User: The target is a DUF4442 domain-containing protein from a Gemmatimonadota bacterium.

Target sequence: MTLEPGHVKVQLRERRSIRNHLQSIHAIALANLGELTTGLALVGALPESIRGILVGLNVSYTKKARGTIESEAMCTIPEVYEPMDYRVDAKIRDSSGDIVAEVHAHWRLGPVPEKKNTK

Starting nanobody, numbered sequentially: EVQLVESGGGLVQPGGSLRLSCAASGVTSDDNLMGWFRQAPGKGREFVATHDIGIPDGRTNYADSVKGRFTISRDNAGNSVYLQMNSLRAEDTAVYYCLFRERRPGGIIIEYYYWGQGTQVTVSS

Predicted starting complex, target first:
């Protein structure tokens, strides 16, 4: 199924190397998954003339993450004429559909400095 | 600066296979991610797959629509990325764009994204 621009789903399968001492997926792996998902959603939707800097990441954990999990992010980029703050969110769910984590990625968007106008 | 050249697109019948390549030049950082987005006519860019050499676990990620059929890989030098596309379907028809992300310090870590010019994949009887 084809997703719209700014809409990304990424799956992560539980593995021993990312499992914590409580027999669930490590919190850092969930944060990394959410950061990646929100970043891909943003960059897929941004015009090439606009760049972003990740300035913050907030993660809230609501359920032990086990098995295959899926991170989903959606964003709709406004027109960017000058530097602005923008938040992209991801929800990470287990196979039961329950949210295991929520990720808020805080970006600073702005026009790309002029670097190539010649030859 | 980073420049990307895609190749390997073409016309193929449903069920067939293609292998896309993307070569990066001008790379200045070892901490990079490469991947693929695709764009069908009249639609926006859709995420396909990524390979991040900076992440030991979770190095590869795939969109649900291609999981199990597409495999992303890189050469040992990490300046080229490949997308093996098997069991192709009509809905895979699109221009496929190579994506390159690198991180550079600039007060905080700044992410730079680069796009290739695209390679056409057409799946048709």
């Amino acid at each position: 199924m084809t997703l719209e621009p700014g809409h990304v789903k990424v799956q992560l399968r539980e593995r021993r190397s990312i499992r914590n001492h409580l027999q669930s997926i490590h919190a850092i792996a969930l944060a990394n998954l959410g950061e990646l998902t929100t970043g891909l959603a943003l960059v897929g939707a941004l015009p090439e003339s606009i760049r972003g800097i990740l300035v913050g990441l907030n993660v809230s954990y609501t359920k032990k993450a086990r098995g295959t999990i899926e991170s989903e992010a959606m964003c709709t980029i406004p027109e960017v004429y000058e530097p602005m703050d923008y938040r992209v969110d991801a929800k990470i769910r287990d196979s039961s559909g329950d949210i295991v984590a929520e990720v808020h990625a805080h970006w600073r968007l702005g026009p790309v400095p002029e670097k190539k106008n010649t030859k | 600066e980073v420049q990307l050249v895609e190749s390997g697109g073409g016309l193929v019948q449903p069920g067939g296979s293609l292998r896309l390549s993307c070569a990066a030049s001008g790379v200045t950082s070892d901490d990079n991610l490469m991947g693929w987005f695709r764009q069908a006519p009249g639609k926006g860019r859709e995420f396909v797959a990524t390979h991040d050499i900076g992440i030991p676990d979770g190095r590869t990620n795939y969109a649900d629509s291609v999981k199990g059929r597409f495999t992303i890989s890189r050469d040992n030098a990490g300046n080229s990325v490949y997308l093996q596309m098997n069991s192709l379907r009509a809905e895979d028809t699109a221009v496929y764009y190579c994506l390159f992300r690198e991180r550079r310090p600039g007060g905080i870590i700044i992410e730079y994204y680069y796009w290739g010019q695209g390679t056409q994949v057409t799946v048709s009887s």

Expert: All structures and binding effects here come from computation rather than measurement.

User: Do R103W, Y112V and Y114E together strengthen the binder's hold on the target?

Expert: No, predicted binding gets far weaker. These CDR3 replacements remove Arg103's salt bridge to target Glu35 and the Tyr112 ring lying against target Arg51, while Tyr114 has no steady partner to lose. No reliable pose emerges, so the cause is uncertain.

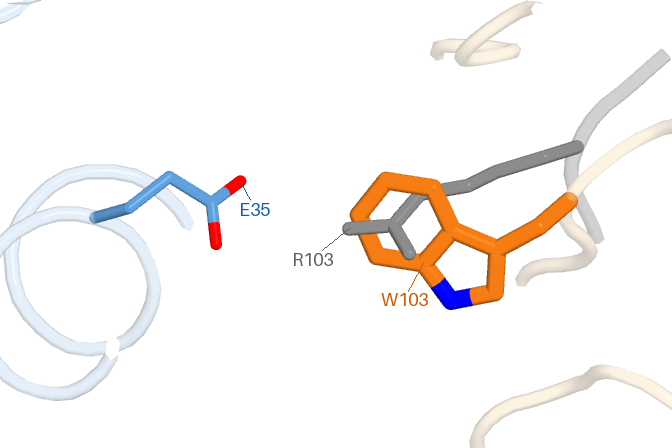
R103W is laid onto the parent's pose near target Glu35, with old side chains gray, new ones orange and target residues blue. Dashes in these pictures mark polar contacts in a single prediction; the text follows the consensus of the predictions, so the two can differ.

User: How would affinity compare with R101L and E111G?

Expert: Predicted affinity is much higher, and this variant becomes the parent. In CDR3, Glu111 sits near target Glu35, so glycine plausibly relieves repulsion between like charges. Arg101 only grazes Glu35, and Leu101 finds no steady contact. Binder Ile110 gains a backbone hydrogen bond to Glu35.

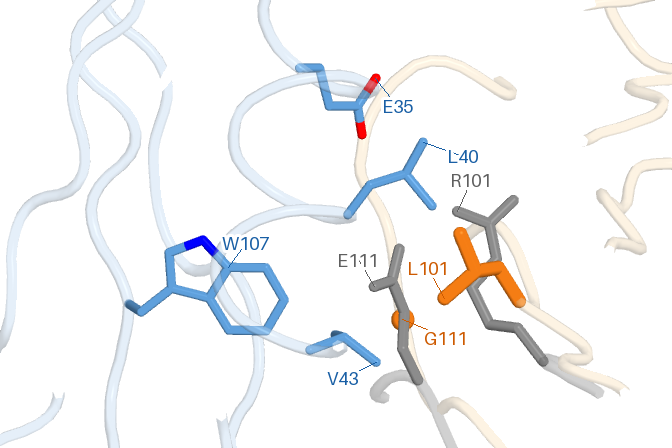
E111G and R101L are shown with target Glu35, Leu40, Val43 and Trp107.

User: What do G58V, I108G and Y113H do to complex formation?

Expert: It is predicted to be favoured, so all three carry forward. Valine gives CDR2 a nonpolar side chain against the target helix at Asn32, Leu33 and Leu36, and neighbouring Asp57 gains a hydrogen bond to Asn32. In CDR3, Gly108 gives up only marginal contacts, while His113 keeps target Val43 but lacks tyrosine's hydrogen bond to target Gly52. The added packing may explain the gain, though no replacement is isolated.

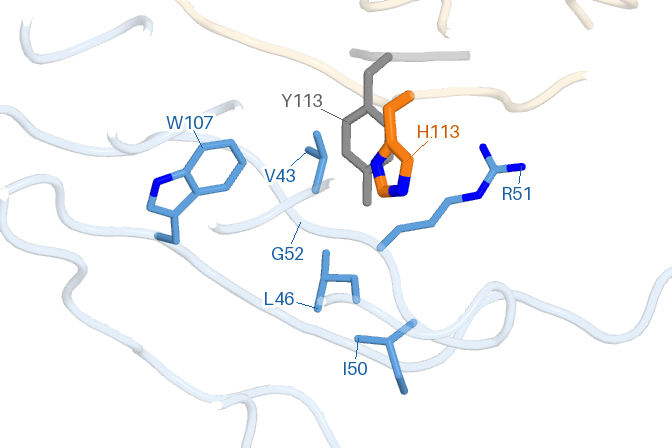
Y113H is shown with target Val43, Arg51 and Gly52.

User: Is the variant with L33I, R104H and Y112F an improvement?

Expert: No, it is predicted to be on par, and the parent stays. Ile33 in CDR1 presses closer to target Leu36, and His104 and Phe112 in CDR3 reach target Ile53, without evident benefit. Phe112 still lies against target Arg51, suggesting that tyrosine's hydroxyl is dispensable.

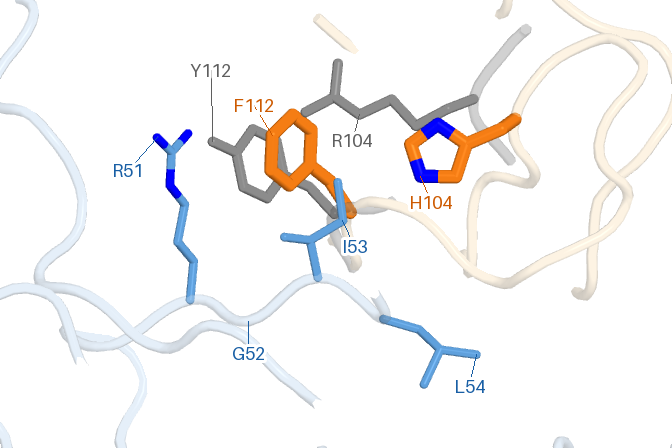
Y112F and R104H are shown with target Arg51, Gly52, Ile53 and Leu54.

User: Do V58D and G108H strengthen binding?

Expert: No, it is predicted to weaken. Asp58 loses valine's packing on the target helix, probably because a charge suits those leucines poorly. His108 merely brushes target Glu35.

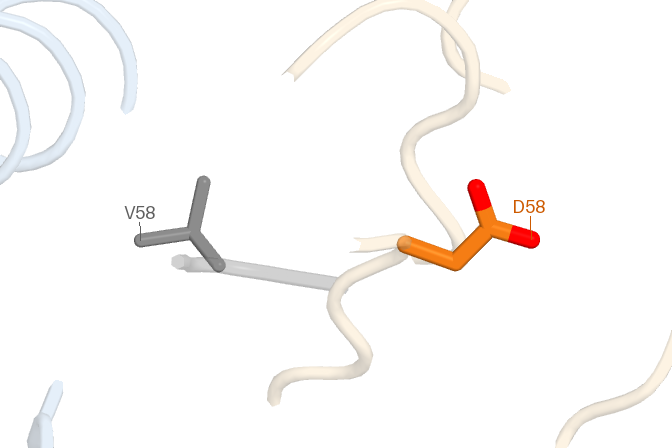
V58D is shown with the old binder laid onto the new pose and no target residue close enough to draw.

User: How would affinity compare with V58L, L99Y and H113W?

Expert: It is expected to be far lower. Leu58 additionally reaches target Leu12, Tyr99 in CDR3 trades target Val43 for Leu40, and Trp113 spreads from Val43 to target Leu46, Arg51 and Trp107. Yet binder Asp57 loses target Ala29 and Asn32, so the extra bulk may disturb the fit elsewhere.

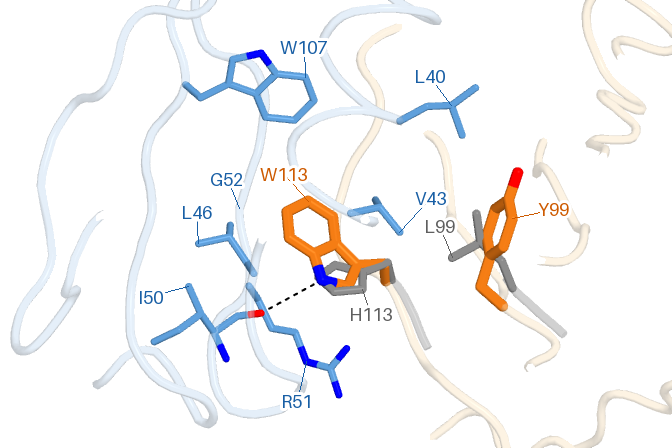
H113W and L99Y are shown with target Leu40, Val43, Leu46, Arg51 and Trp107.

User: What is the effect of P56N and Y112Q on complex formation?

Expert: It is predicted to be strongly disfavoured. The backbone hydrogen bond from Pro56 to target Arg15 disappears, Gln112 hardly reaches target Arg51, and the binder shifts. Proline's rigidity may help shape CDR2.

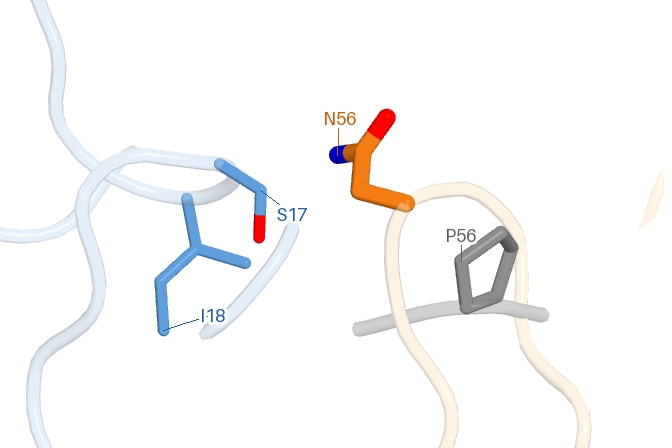
P56N is shown with target Ser17 and Ile18.

User: Is the D57K and Y112T variant an improvement?

Expert: No, it is a large predicted step backward. Asp57 hydrogen bonds with target Arg15 and Asn32 and nestles against Ile18 and Ala29. The longer, positive lysine instead bonds only to the backbone of target Ser17, while little Thr112 loses target Arg51.

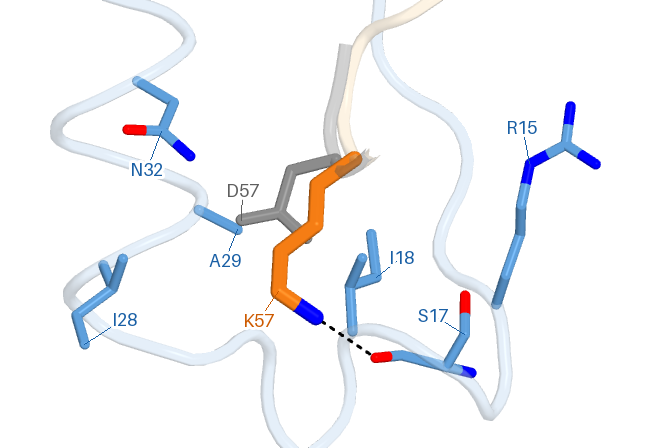
D57K is shown with target Arg15, Ser17, Ile18, Ala29 and Asn32.

User: Do D57R and L99Q tighten the binder's hold?

Expert: No, predicted binding is far weaker. With no dependable pose, any explanation is tentative: arginine brings positive charge near target Arg15, and glutamine puts a polar group where leucine meets target Val43.

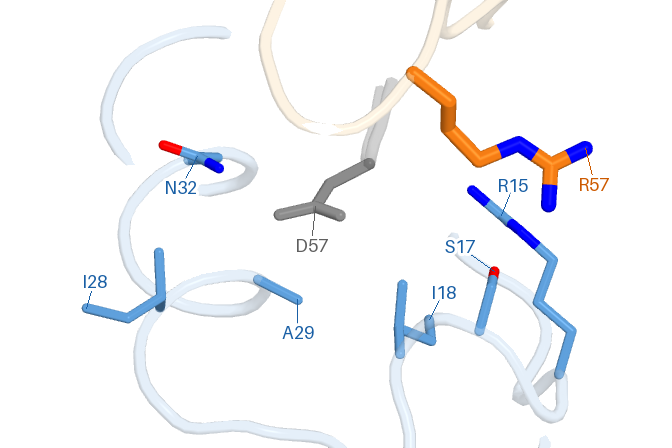
D57R is laid onto the parent's pose near target Arg15, Ile18, Ala29 and Asn32.

User: How would affinity compare with P56T and L99I?

Expert: Computed affinity is much lower. Ile99 still meets target Val43, but Thr56 loses proline's backbone bond to target Arg15. The binder shifts and neighbouring CDR2 contacts fall away, again suggesting a structural role for proline.

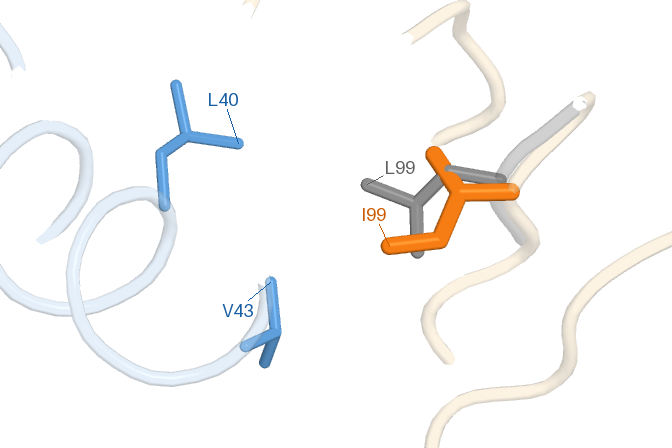
L99I is shown with target Leu40 and Val43.

User: What happens to complex formation with T50I and D57E?

Expert: It is predicted to be disfavoured. Ile50 in CDR2 rests on target Leu40, just as threonine does. Glu57 preserves the charge but keeps only target Ala29, so side-chain length probably matters here too.

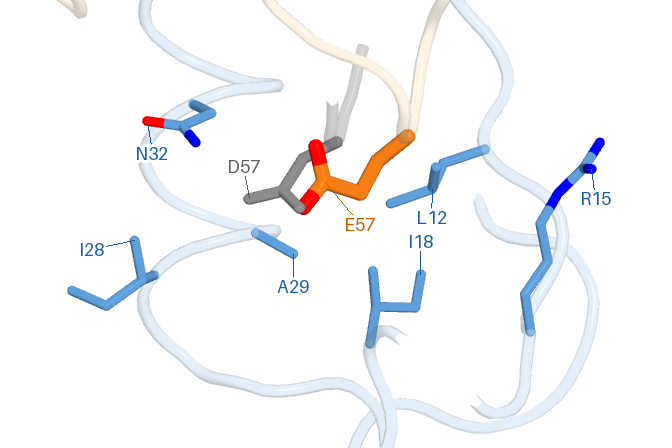
D57E is shown with target Arg15, Ile18, Ala29 and Asn32.

User: Do Y112W, H113L and Y114D improve on the parent?

Expert: No, they are a major predicted setback. Trp112 extends from target Arg51 to Gly52 and Ile53, Leu113 meets target Val43 and Trp107, and position 114 still has no steady partner. The binder shifts and loses CDR2 contacts, which may outweigh the local packing.

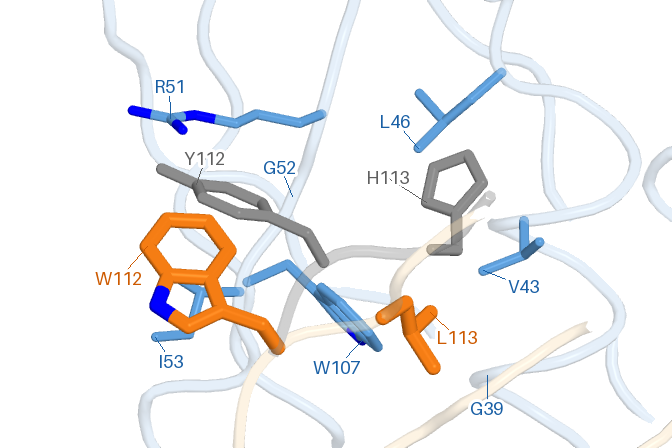
H113L and Y112W are shown with target Val43, Arg51, Gly52, Ile53 and Trp107.

User: Do G54R and I109L strengthen binding?

Expert: Yes, it is predicted to strengthen, making this the new parent. Position 54 in CDR2 has no steady contact before or after. In CDR3, Leu109 moves from target Ile53 along the strand to Leu54 and Val55, and binder Arg104 gains a hydrogen bond to Leu54's backbone. Leucine's shape may suit this nonpolar stretch, although Arg54 could contribute indirectly.

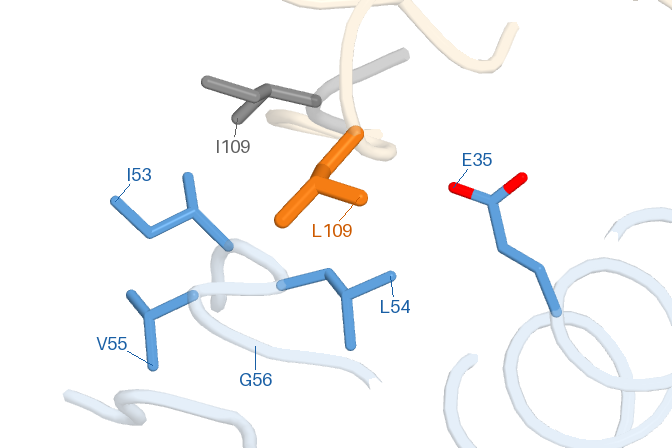
I109L is shown with target Ile53, Leu54 and Val55.

User: How would affinity compare with L101Y and G111I?

Expert: It is predicted to be lower. Tyr101 adds target Gly39 to the Val43 contact that leucine makes in this parent. Ile111 leans on target Trp107 and pairs with target Gly52's backbone. However, binder Leu109 loses its packing on target Leu54 and Val55, suggesting that added bulk rearranges the loop.

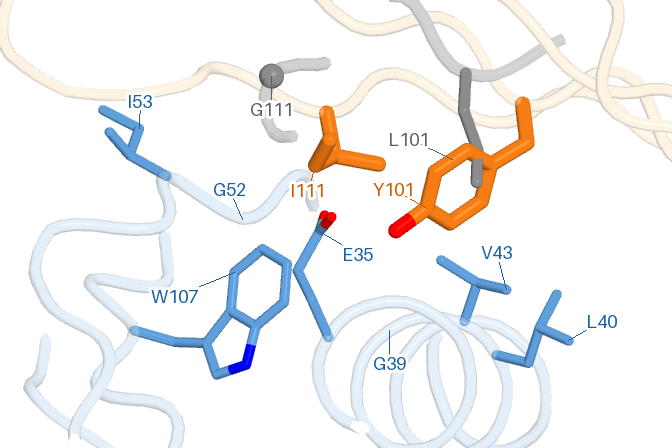
L101Y and G111I are shown with target Gly39, Val43, Gly52 and Trp107.

User: How do L109V and G111K affect complex formation?

Expert: It is predicted to be heavily disfavoured. The shorter Val109 keeps target Leu54 but misses Val55, Lys111 only skims target Ile53, and binder Tyr112 loses target Arg51 and Gly52. With glutamate, isoleucine and lysine all appearing in poorer variants, position 111 may simply suit glycine's smallness or flexibility.

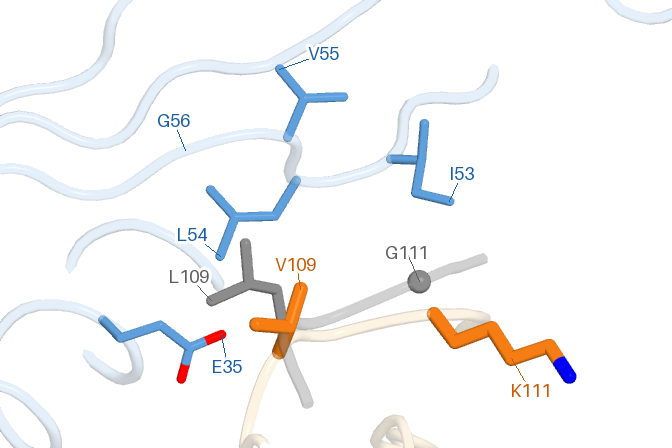
L109V and G111K are shown with target Glu35, Ile53, Leu54 and Val55.

User: Is the I55F and H113F variant an improvement?

Expert: No, it is predicted to be far worse. Phe55 in CDR2 loosens isoleucine's contact with target Asn32, and binder Pro56 loses its bond to target Arg15. Phe113 keeps target Val43 but exchanges Arg51 for Leu46 and Gly52. Either ring could be responsible.

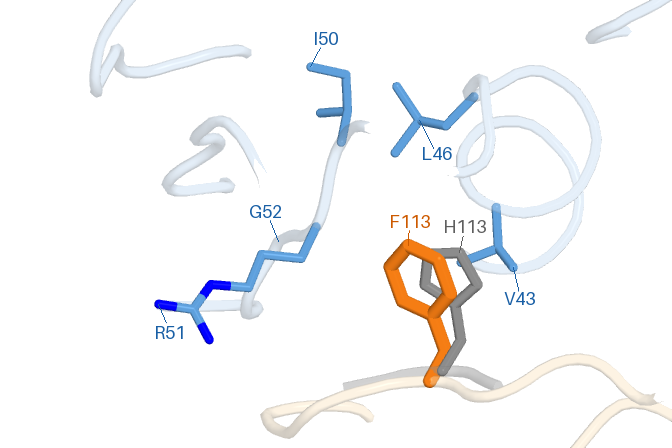
H113F is shown with target Val43, Leu46, Arg51 and Gly52.

User: Do L99F and L109F strengthen the binder's hold?

Expert: No, predicted binding weakens. Phe99 leaves target Val43 for Leu40, and Phe109 swaps packing on target Leu54 and Val55 for Glu35 and Trp107. It seems to displace binder Ile110, which loses its backbone hydrogen bonds to Glu35 and Leu54.

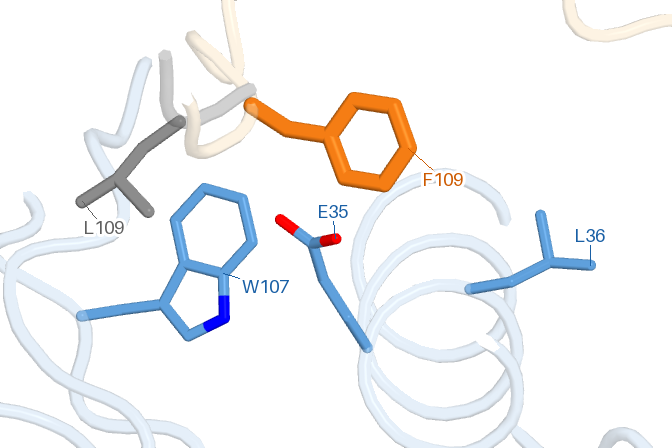
L109F is shown near target Glu35, Leu36 and Trp107, with the old binder laid onto the new pose.

User: Which design is best overall?

Expert: The one carrying G54R, G58V, R101L, I108G, I109L, E111G and Y113H, which is predicted to bind far better than the starting nanobody.

Final sequence: EVQLVESGGGLVQPGGSLRLSCAASGVTSDDNLMGWFRQAPGKGREFVATHDIRIPDVRTNYADSVKGRFTISRDNAGNSVYLQMNSLRAEDTAVYYCLFLERRPGGGLIGYHYWGQGTQVTVSS

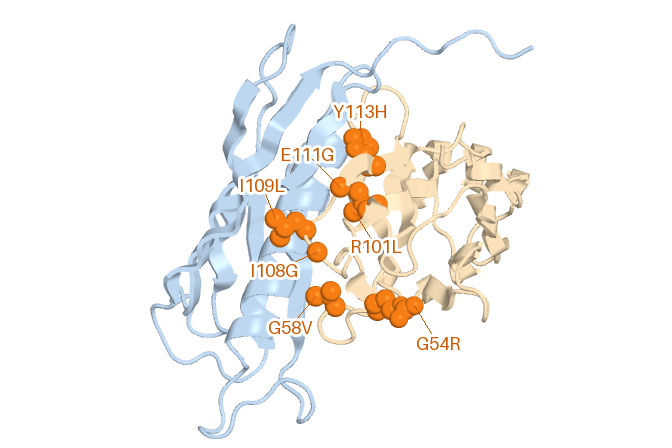
The final complex shows the target in pale blue, the binder in pale orange and the changed side chains as orange spheres.

User: What does this target want from a binder?

Expert: The predictions favour nonpolar cover for the target helix: Val58 against Leu33 and Leu36, framework Phe37 and Phe47 against Leu40, and Leu99 and Leu101 against Val43. In CDR2, they favour Ile55, rigid Pro56 and short, acidic Asp57 facing target Arg15 and Asn32.

In CDR3, they favour Arg103 paired with target Glu35, Leu109 and Ile110's backbone along the target strand at Leu54, glycine at 111, tyrosine or phenylalanine at 112 against target Arg51, and histidine at 113.

Since replacements always come in groups, individual preferences are inferences. The models argue against an acid near target Glu35, a charge at binder position 58, longer side chains at 57, and bulk that gains local packing while unseating the rest of the interface.